Shaping a minibinder for a Paenibacillus helix-turn-helix protein

The target was a Paenibacillus protein containing a cro/C1-type helix-turn-helix domain.

Its sequence, possibly just one domain of the protein: MRVTRGRCLLQDWIDSKGWTQAEYAKRSGRPKRIISHFCNNERVMKPEDEYAASLIFDCRMEDLHEWIVVQDDKE

The starting design, a 77-residue minibinder: STEAAIFDAIDYMVEDLTREDFDRIMSSDDVAEAIVRFLLAKGFDDSDMNYFISSNRYDLGEYYPGVAAAYERLKNQ

In silico complex, binder last:
Amino acid sequence: MRVTRGRCLLQDWIDSKGWTQAEYAKRSGRPKRIISHFCNNERVMKPEDEYAASLIFDCRMEDLHEWIVVQDDKE
Amino acid sequence: STEAAIFDAIDYMVEDLTREDFDRIMSSDDVAEAIVRFLLAKGFDDSDMNYFISSNRYDLGEYYPGVAAAYERLKNQ
């Protein structure tokens, strides 16, 4: 099995609350610059960033990205 | 290695980290201070620096206390 991280969904979650990136930065204690980089896929969220987002949005950490899973059962 | 973890921590913050700059940092007499001076020279503000220090506590390993202390000394200069 192969697993690849897809698109970051942080902006979608921020939008779902009606917030700006600046509001999320304030709530998460993370710099707005870093939040912008996550949302634009310029920087990969660290586990700590995913966990903070999961608490704020009441979701799972894996819900912060799309995932591509390929099964290799037929080798 | 500890050096690989420190490289990755700094590289996460600085898009243009070169091996040359990293080697200069790690060969410094005070590596923790050298890390902080390098990042401050990139124009990172208090929010960026606090994020760097808190997010890399584990990866900074033995240098973590020195980095935190060096930032407190240097941030008002």

The site was rich in positive charge. Target loops supplied Arg30, Pro31, Arg43, Val44 and Lys46, while its helices contributed Arg33, Ile34 and Asp49. Each round made replacements in the working design, meaning the best binder so far. Every structure and binding effect here was computed, not measured.

Round 1. Glu15Asn and Tyr51His altered a binder loop and helix 4. Glu15 had formed a salt bridge with target Arg43, while Tyr51 lay against target Arg30, Pro31 and Ile34 and hydrogen-bonded to Asp49. The predicted effect on binding was unfavorable, so the starting design stayed. No reliable pose emerged, and either lost charge or the smaller ring could have been responsible.

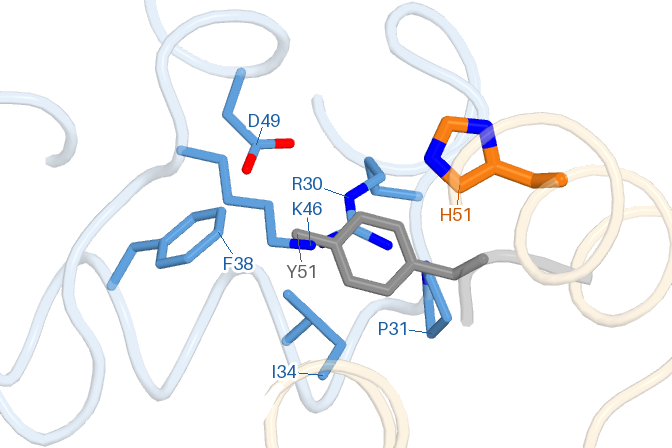
Tyr51His near target Pro31, Ile34 and Asp49, with the old side chain gray, the new one orange and target residues blue. Here and below, any dashes link polar atoms that lie close in one sampled model; a bond that most other predictions lack is treated as absent in the text.

Round 2. Asp48Glu, Tyr51Val and Ser55Pro all fell in helix 4. Asp48 had paired with target Arg33, Tyr51 covered the patch around target Pro31, and Ser55 grazed target Lys46 and Glu48. Owing to these replacements, the modelled complex weakened, and they were dropped. Its geometry was uncertain, but valine's short reach and proline's tendency to break helices were plausible causes.

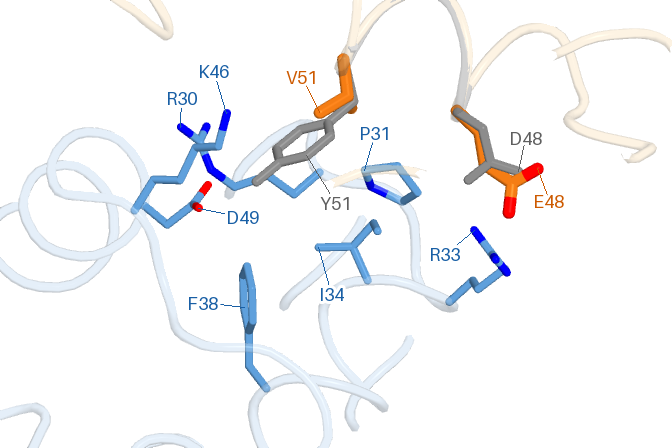
Tyr51Val and Asp48Glu overlaid on the earlier pose, beside target Pro31, Arg33 and Asp49.

Round 3. Asp48Met and Asn56Glu changed helix 4 where it made a salt bridge to target Arg33 and a hydrogen bond to target Lys46, respectively. For this variant, predicted affinity fell below the working design's. It could not be placed reliably, though neutral methionine could not have preserved the salt bridge.

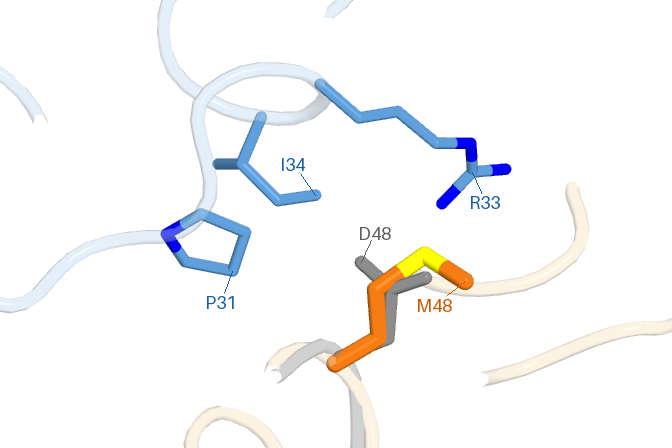
Asp48Met overlaid on the earlier pose, near target Pro31, Arg33 and Ile34.

Round 4. Asp11Tyr in helix 1 came with Glu15Pro in the following loop and Arg19Lys in helix 2. Only Glu15 had held a steady contact, its salt bridge to target Arg43. Predicted affinity improved, and this became the working design. Tyr11 made a backbone hydrogen bond with Arg43, Pro15 only brushed that residue, and Lys19 had no steady partner. Elsewhere, binder Tyr12 gained packing against target Ile34, binder Asp48 against target Arg33, and binder Ser55 added a backbone hydrogen bond with target Lys46. A closer overall fit may have outweighed the lost salt bridge, though no single replacement could be credited.

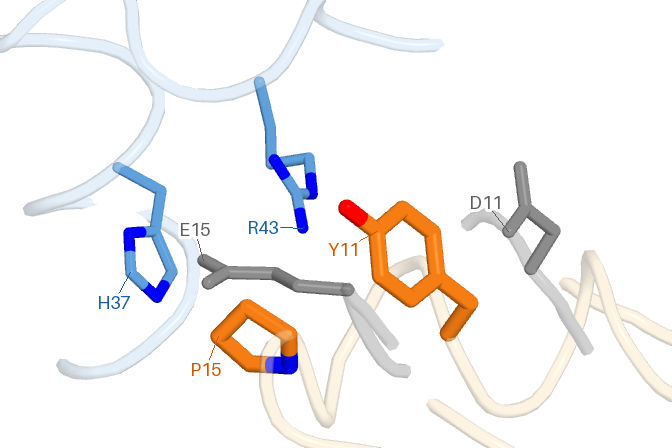
Glu15Pro and Asp11Tyr with target His37 and Arg43.

Round 5. Pro15Val alone changed the loop residue that lightly touched target Arg43. Its effect on binding was computed to be strongly unfavorable, so proline stayed. No trustworthy pose was found. Valine, which branches right beside the backbone, may have suited the loop's shape poorly.

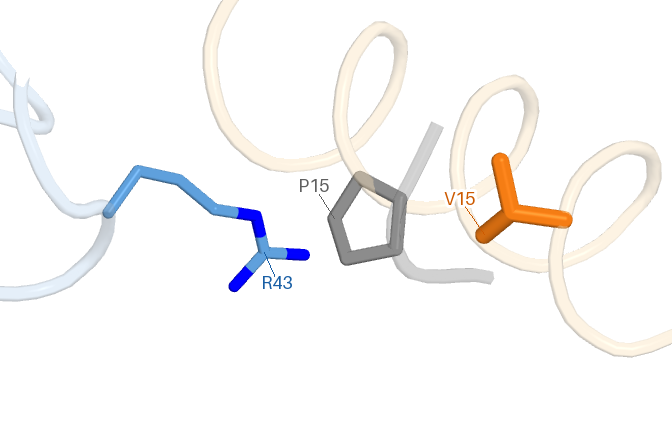
Pro15Val overlaid on the earlier pose, beside target Arg43.

Round 6. Tyr12Phe and Met13Gln in helix 1 joined the loop replacement Phe44Val. Tyr12 had nestled against target Ile34, Arg43 and Lys46, with a backbone hydrogen bond to Arg43 and a hydrogen bond to the backbone of target Val44. Met13 skimmed target Pro31 and Arg33, and Phe44 leaned on Arg33. With these changes, the predicted complex weakened greatly and had no dependable pose. Losing the hydroxyl at 12 or the ring at 44 might have contributed.

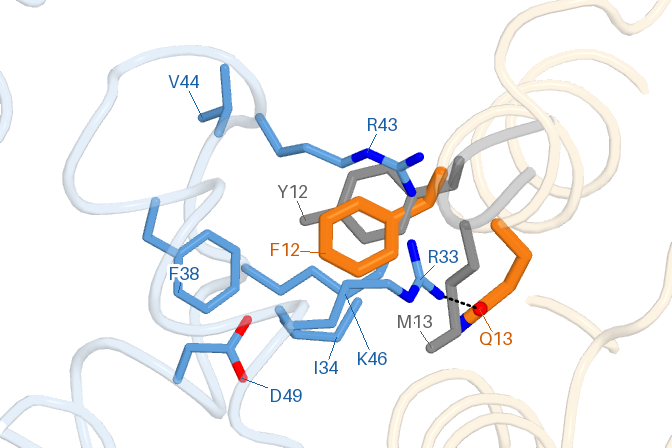
Tyr12Phe and Met13Gln among target Arg33, Ile34, Arg43 and Val44.

Round 7. Tyr58Glu replaced a helix 4 residue that had no lasting contact with the target. For this variant, predicted affinity rose, and it became the working design. Glu58 made no steady contact either, so contacts did not explain the gain. Its negative charge may have complemented the positive site from a distance.

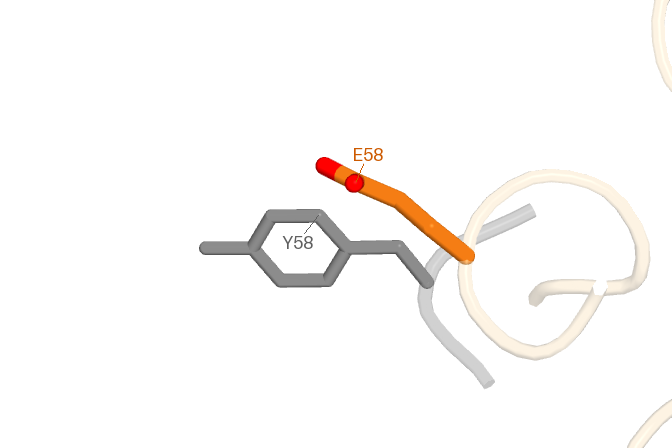
Tyr58Glu, with no target residue near enough to be drawn.

Round 8. Tyr12Phe and Tyr51Trp accompanied Lys42Arg in helix 3. The tyrosines had hydrogen-bonded to target Val44 and Asp49, respectively, while Lys42 only grazed target Arg33. Predicted affinity worsened sharply, and nothing was kept. The pose was unresolved, but both tyrosine hydroxyls were gone, suggesting that aromatic rings alone might not suffice.

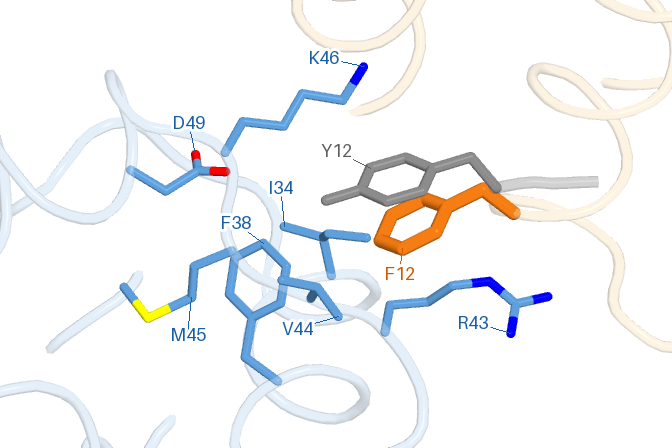
Tyr12Phe overlaid on the earlier pose, near target Ile34, Val44 and Lys46.

Round 9. Tyr12Met was combined with Val14Ile in the loop and Ser47Phe in helix 4. Tyr12 had engaged the target's Arg43 to Lys46 loop, Val14 brushed target Arg43, and Ser47 rested on target Pro31. The predicted effect on binding was highly unfavorable. With no credible pose, both the missing ring at 12 and crowding at 47 remained possible explanations.

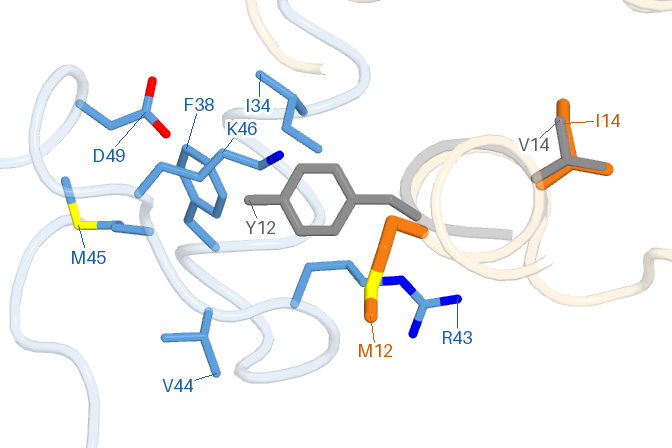
Tyr12Met and Val14Ile overlaid on the earlier pose, near target Ile34, Arg43 and Val44.

Round 10. Tyr12Gln and Tyr51Phe changed the side chains bonded to target Val44 and Asp49. Owing to the pair, the modelled complex became much weaker, and its arrangement was uncertain. Each replacement kept only part of tyrosine's character, polarity at 12 and the ring at 51, where the site may have needed both.

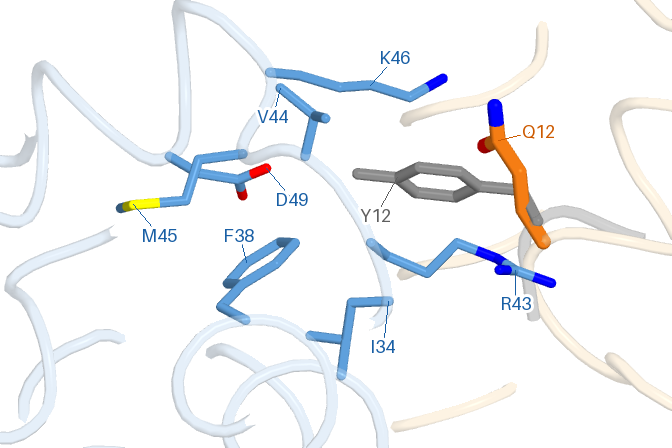
Tyr12Gln overlaid on the earlier pose, beside target Arg43, Val44 and Lys46.

Round 11. Tyr12Gln came alone, removing the ring that lay against target Ile34, Arg43 and Lys46. Predicted affinity fell far below the working design's, again without a reliable pose. This replacement was therefore damaging by itself. Glutamine could offer hydrogen bonds, but probably lacked the necessary reach and flat packing surface.

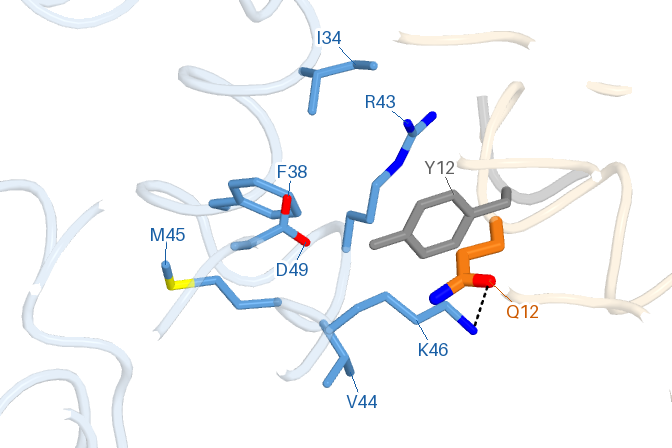
Tyr12Gln with target Ile34, Arg43, Val44 and Lys46.

Round 12. Tyr12Phe and Ser47Ala each removed a hydroxyl, from residues that had contacted target Val44 and Pro31, respectively. Computed affinity worsened greatly. Phe12 kept the packing and the backbone hydrogen bond with target Arg43, and even reached target Phe38, but the bond to Val44 vanished. Ala47 hardly met Pro31. Extra packing apparently could not repay these losses, although their separate costs were unknown.

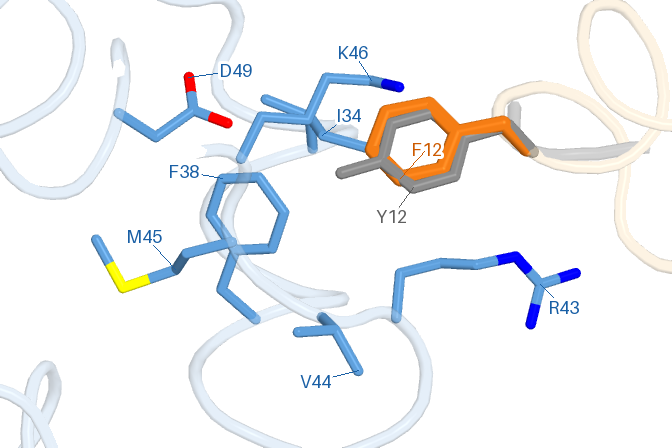
Tyr12Phe among target Ile34, Phe38, Arg43 and Val44.

Round 13. Tyr12Phe returned with Phe44Arg and Asn56Asp. Tyr12 had bonded to target Val44, Phe44 lay against target Arg33, and Asn56 bonded to target Lys46. The prediction showed a strongly unfavorable effect on binding and no settled pose. Besides the missing hydroxyl, repulsion between the new arginine and target Arg33 was a possible cause.

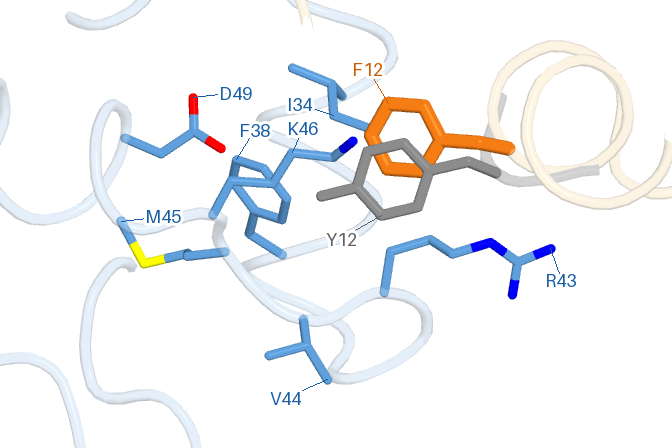
Tyr12Phe overlaid on the earlier pose, beside target Arg43, Val44 and Lys46.

Round 14. Tyr12Trp alone enlarged the ring that sat against target Ile34, Arg43 and Lys46. Owing to this replacement, the predicted complex weakened severely. The binder could not be positioned with confidence. Tryptophan was probably too broad, or its hydrogen bond donor poorly placed for the backbone of target Val44.

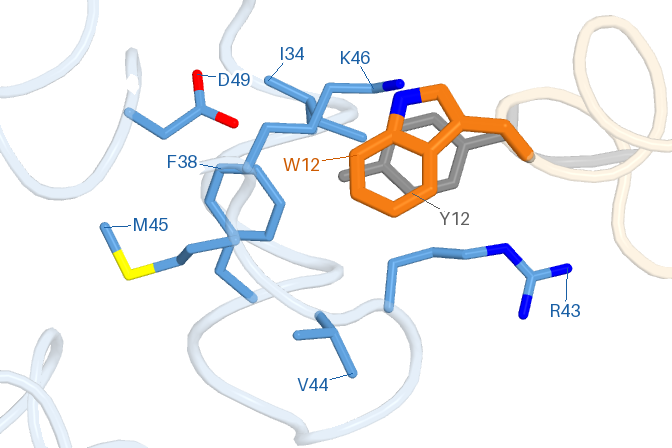
Tyr12Trp near target Ile34, Arg43, Val44 and Lys46.

Round 15. Gly43Asp and Phe44Tyr changed a binder loop, alongside Tyr51Leu. Gly43 had made a backbone hydrogen bond with target Arg33, Phe44 pressed against that arginine, and Tyr51 spanned target Pro31, Ile34 and Asp49. For this variant, expected affinity fell steeply. No clear pose emerged, but losing glycine's backbone freedom or the ring and hydroxyl at 51 could have mattered.

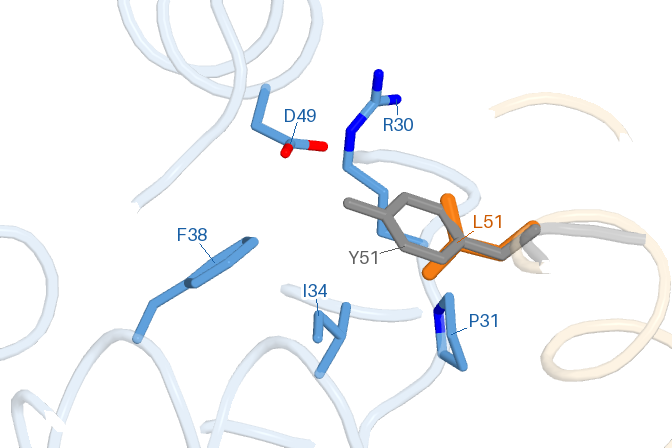
Tyr51Leu overlaid on the earlier pose, near target Arg30, Pro31, Ile34 and Asp49.

Round 16. Tyr11Leu came with Ser47Asp and Ser54Arg, the latter pair in helix 4. Tyr11 had held target Arg43 through packing and a backbone hydrogen bond, Ser47 met target Pro31, and Ser54 had no steady partner. Predicted affinity worsened greatly. Leu11 kept the packing but lost the bond, while Asp47 and Arg54 merely grazed target Pro31 and Gly29, respectively. Binder Tyr12 traded its hold on target Arg43 and Val44 for Phe38 and Asp49, and binder Pro15 reached target Glu42. The loosened grip on the target loop plausibly outweighed these additions.

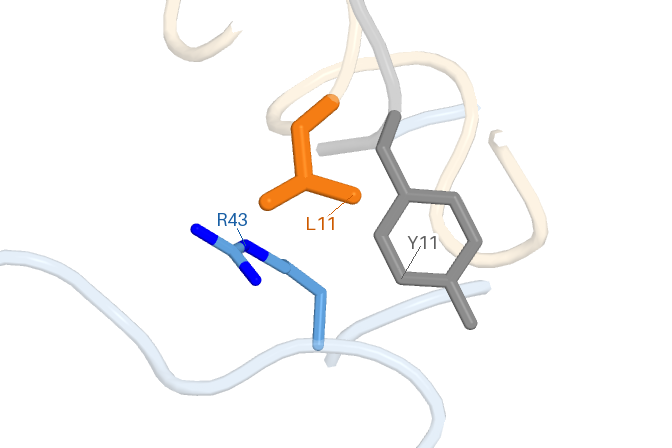
Tyr11Leu beside target Arg43.

Round 17. Tyr12Ala, Met13Gln and Lys42Glu came together. Tyr12 had bonded to target Arg43 and Val44, Met13 skimmed target Pro31, Arg33, Ile34 and His37, and Lys42 brushed Arg33. The computed effect on binding was very unfavorable. The binder adopted a different pose, with Gln13 bonded backbone to backbone with target Val44, and Ala12 and Glu42 making only glancing contacts. Removing the tyrosine may have freed it to shift.

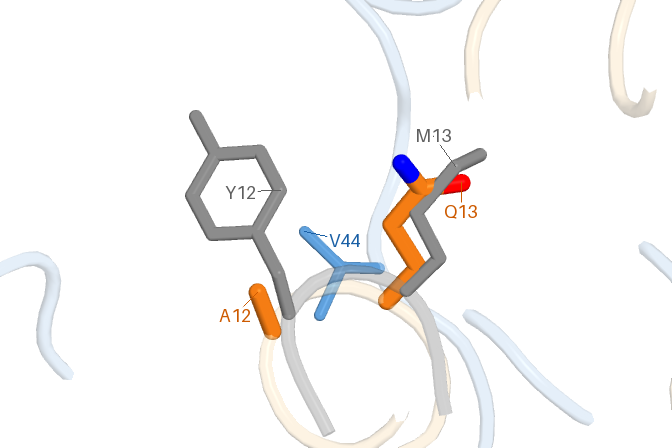
Tyr12Ala and Met13Gln near target Val44, with the earlier binder overlaid on the variant's pose.

Round 18. Pro15Leu was paired with Pro65Asp in helix 5. Pro15 by then rested against target His37, while Pro65 had no steady contact. Owing to the pair, the modelled complex strengthened, and both entered the working design. Leu15 lay against target His37, Glu42 and Arg43, whereas Asp65 found no lasting partner. Leucine, longer than valine and branched farther from the backbone, may have fitted this surface better, though the added negative charge could also have helped.

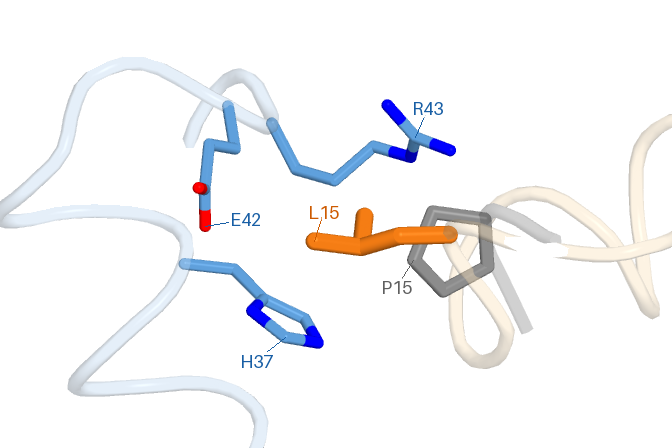
Pro15Leu with target His37, Glu42 and Arg43.

Round 19. Gly43Ala and Ser47Val enlarged small binder residues. Gly43 at this stage only grazed target Arg33, and Ser47 sat against target Pro31. Predicted affinity fell far below the working design's, and neither was kept. Ala43 and Val47 made much the same contacts, leaving the drop unexplained. Loop strain or valine's poor fit in a helix was possible.

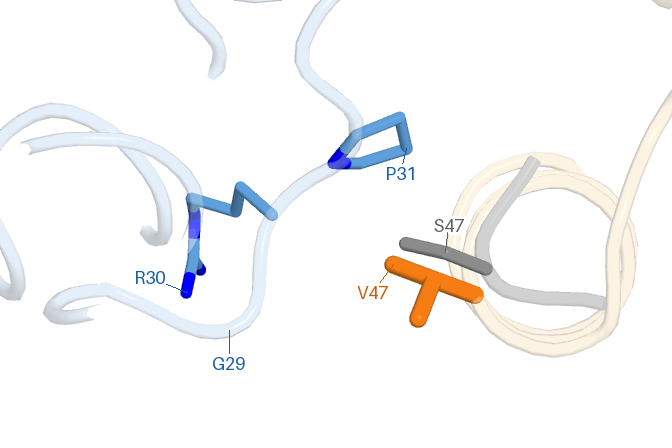
Ser47Val beside target Gly29, Arg30 and Pro31.

The best design overall came from round 18: STEAAIFDAIYYMVLDLTKEDFDRIMSSDDVAEAIVRFLLAKGFDDSDMNYFISSNREDLGEYYDGVAAAYERLKNQ

It differed from the start by Asp11Tyr, Glu15Leu, Arg19Lys, Tyr58Glu and Pro65Asp. Its predicted binding was far better, and its interface was modelled with confidence.

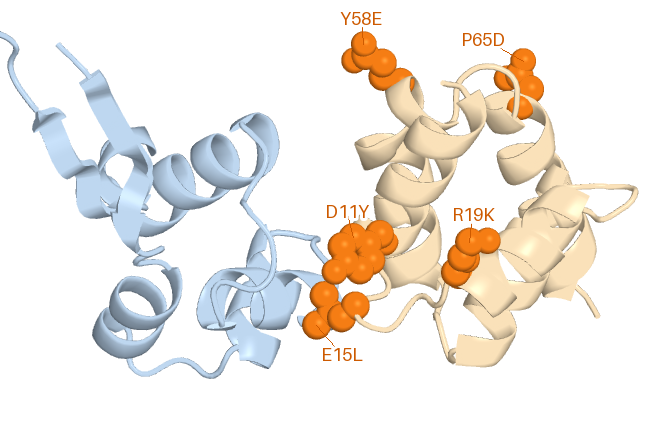
The whole final complex, with the target pale blue, the binder pale orange and side chains that differ from the start as orange spheres.

Above all, the predictions favored tyrosine at binder position 12, with its ring against target Ile34, Arg43 and Lys46 and its hydroxyl at the backbone of Val44. Glutamine and tryptophan each fared far worse there alone. Nearby, the best binder used Tyr11 to hold target Arg43 and Leu15 to cover target His37, Glu42 and Arg43, so a salt bridge from position 15 was dispensable.

Across the site, the favored arrangement put binder Tyr51 over target Arg30, Pro31 and Ile34, bonded to Asp49. Aromatic Phe44 and acidic Asp48 met target Arg33, small Ser47 fitted target Pro31, and Ser55 engaged target Lys46. Support for these was less direct, since they were only ever replaced in combinations.

The predictions also favored acidic residues outside the interface, clearly at binder position 58 and possibly at 65. They argued against valine at 15 and against replacing Tyr12 and, more tentatively, against disturbing Tyr51, Gly43, Ser47 or the side chains holding target Arg33.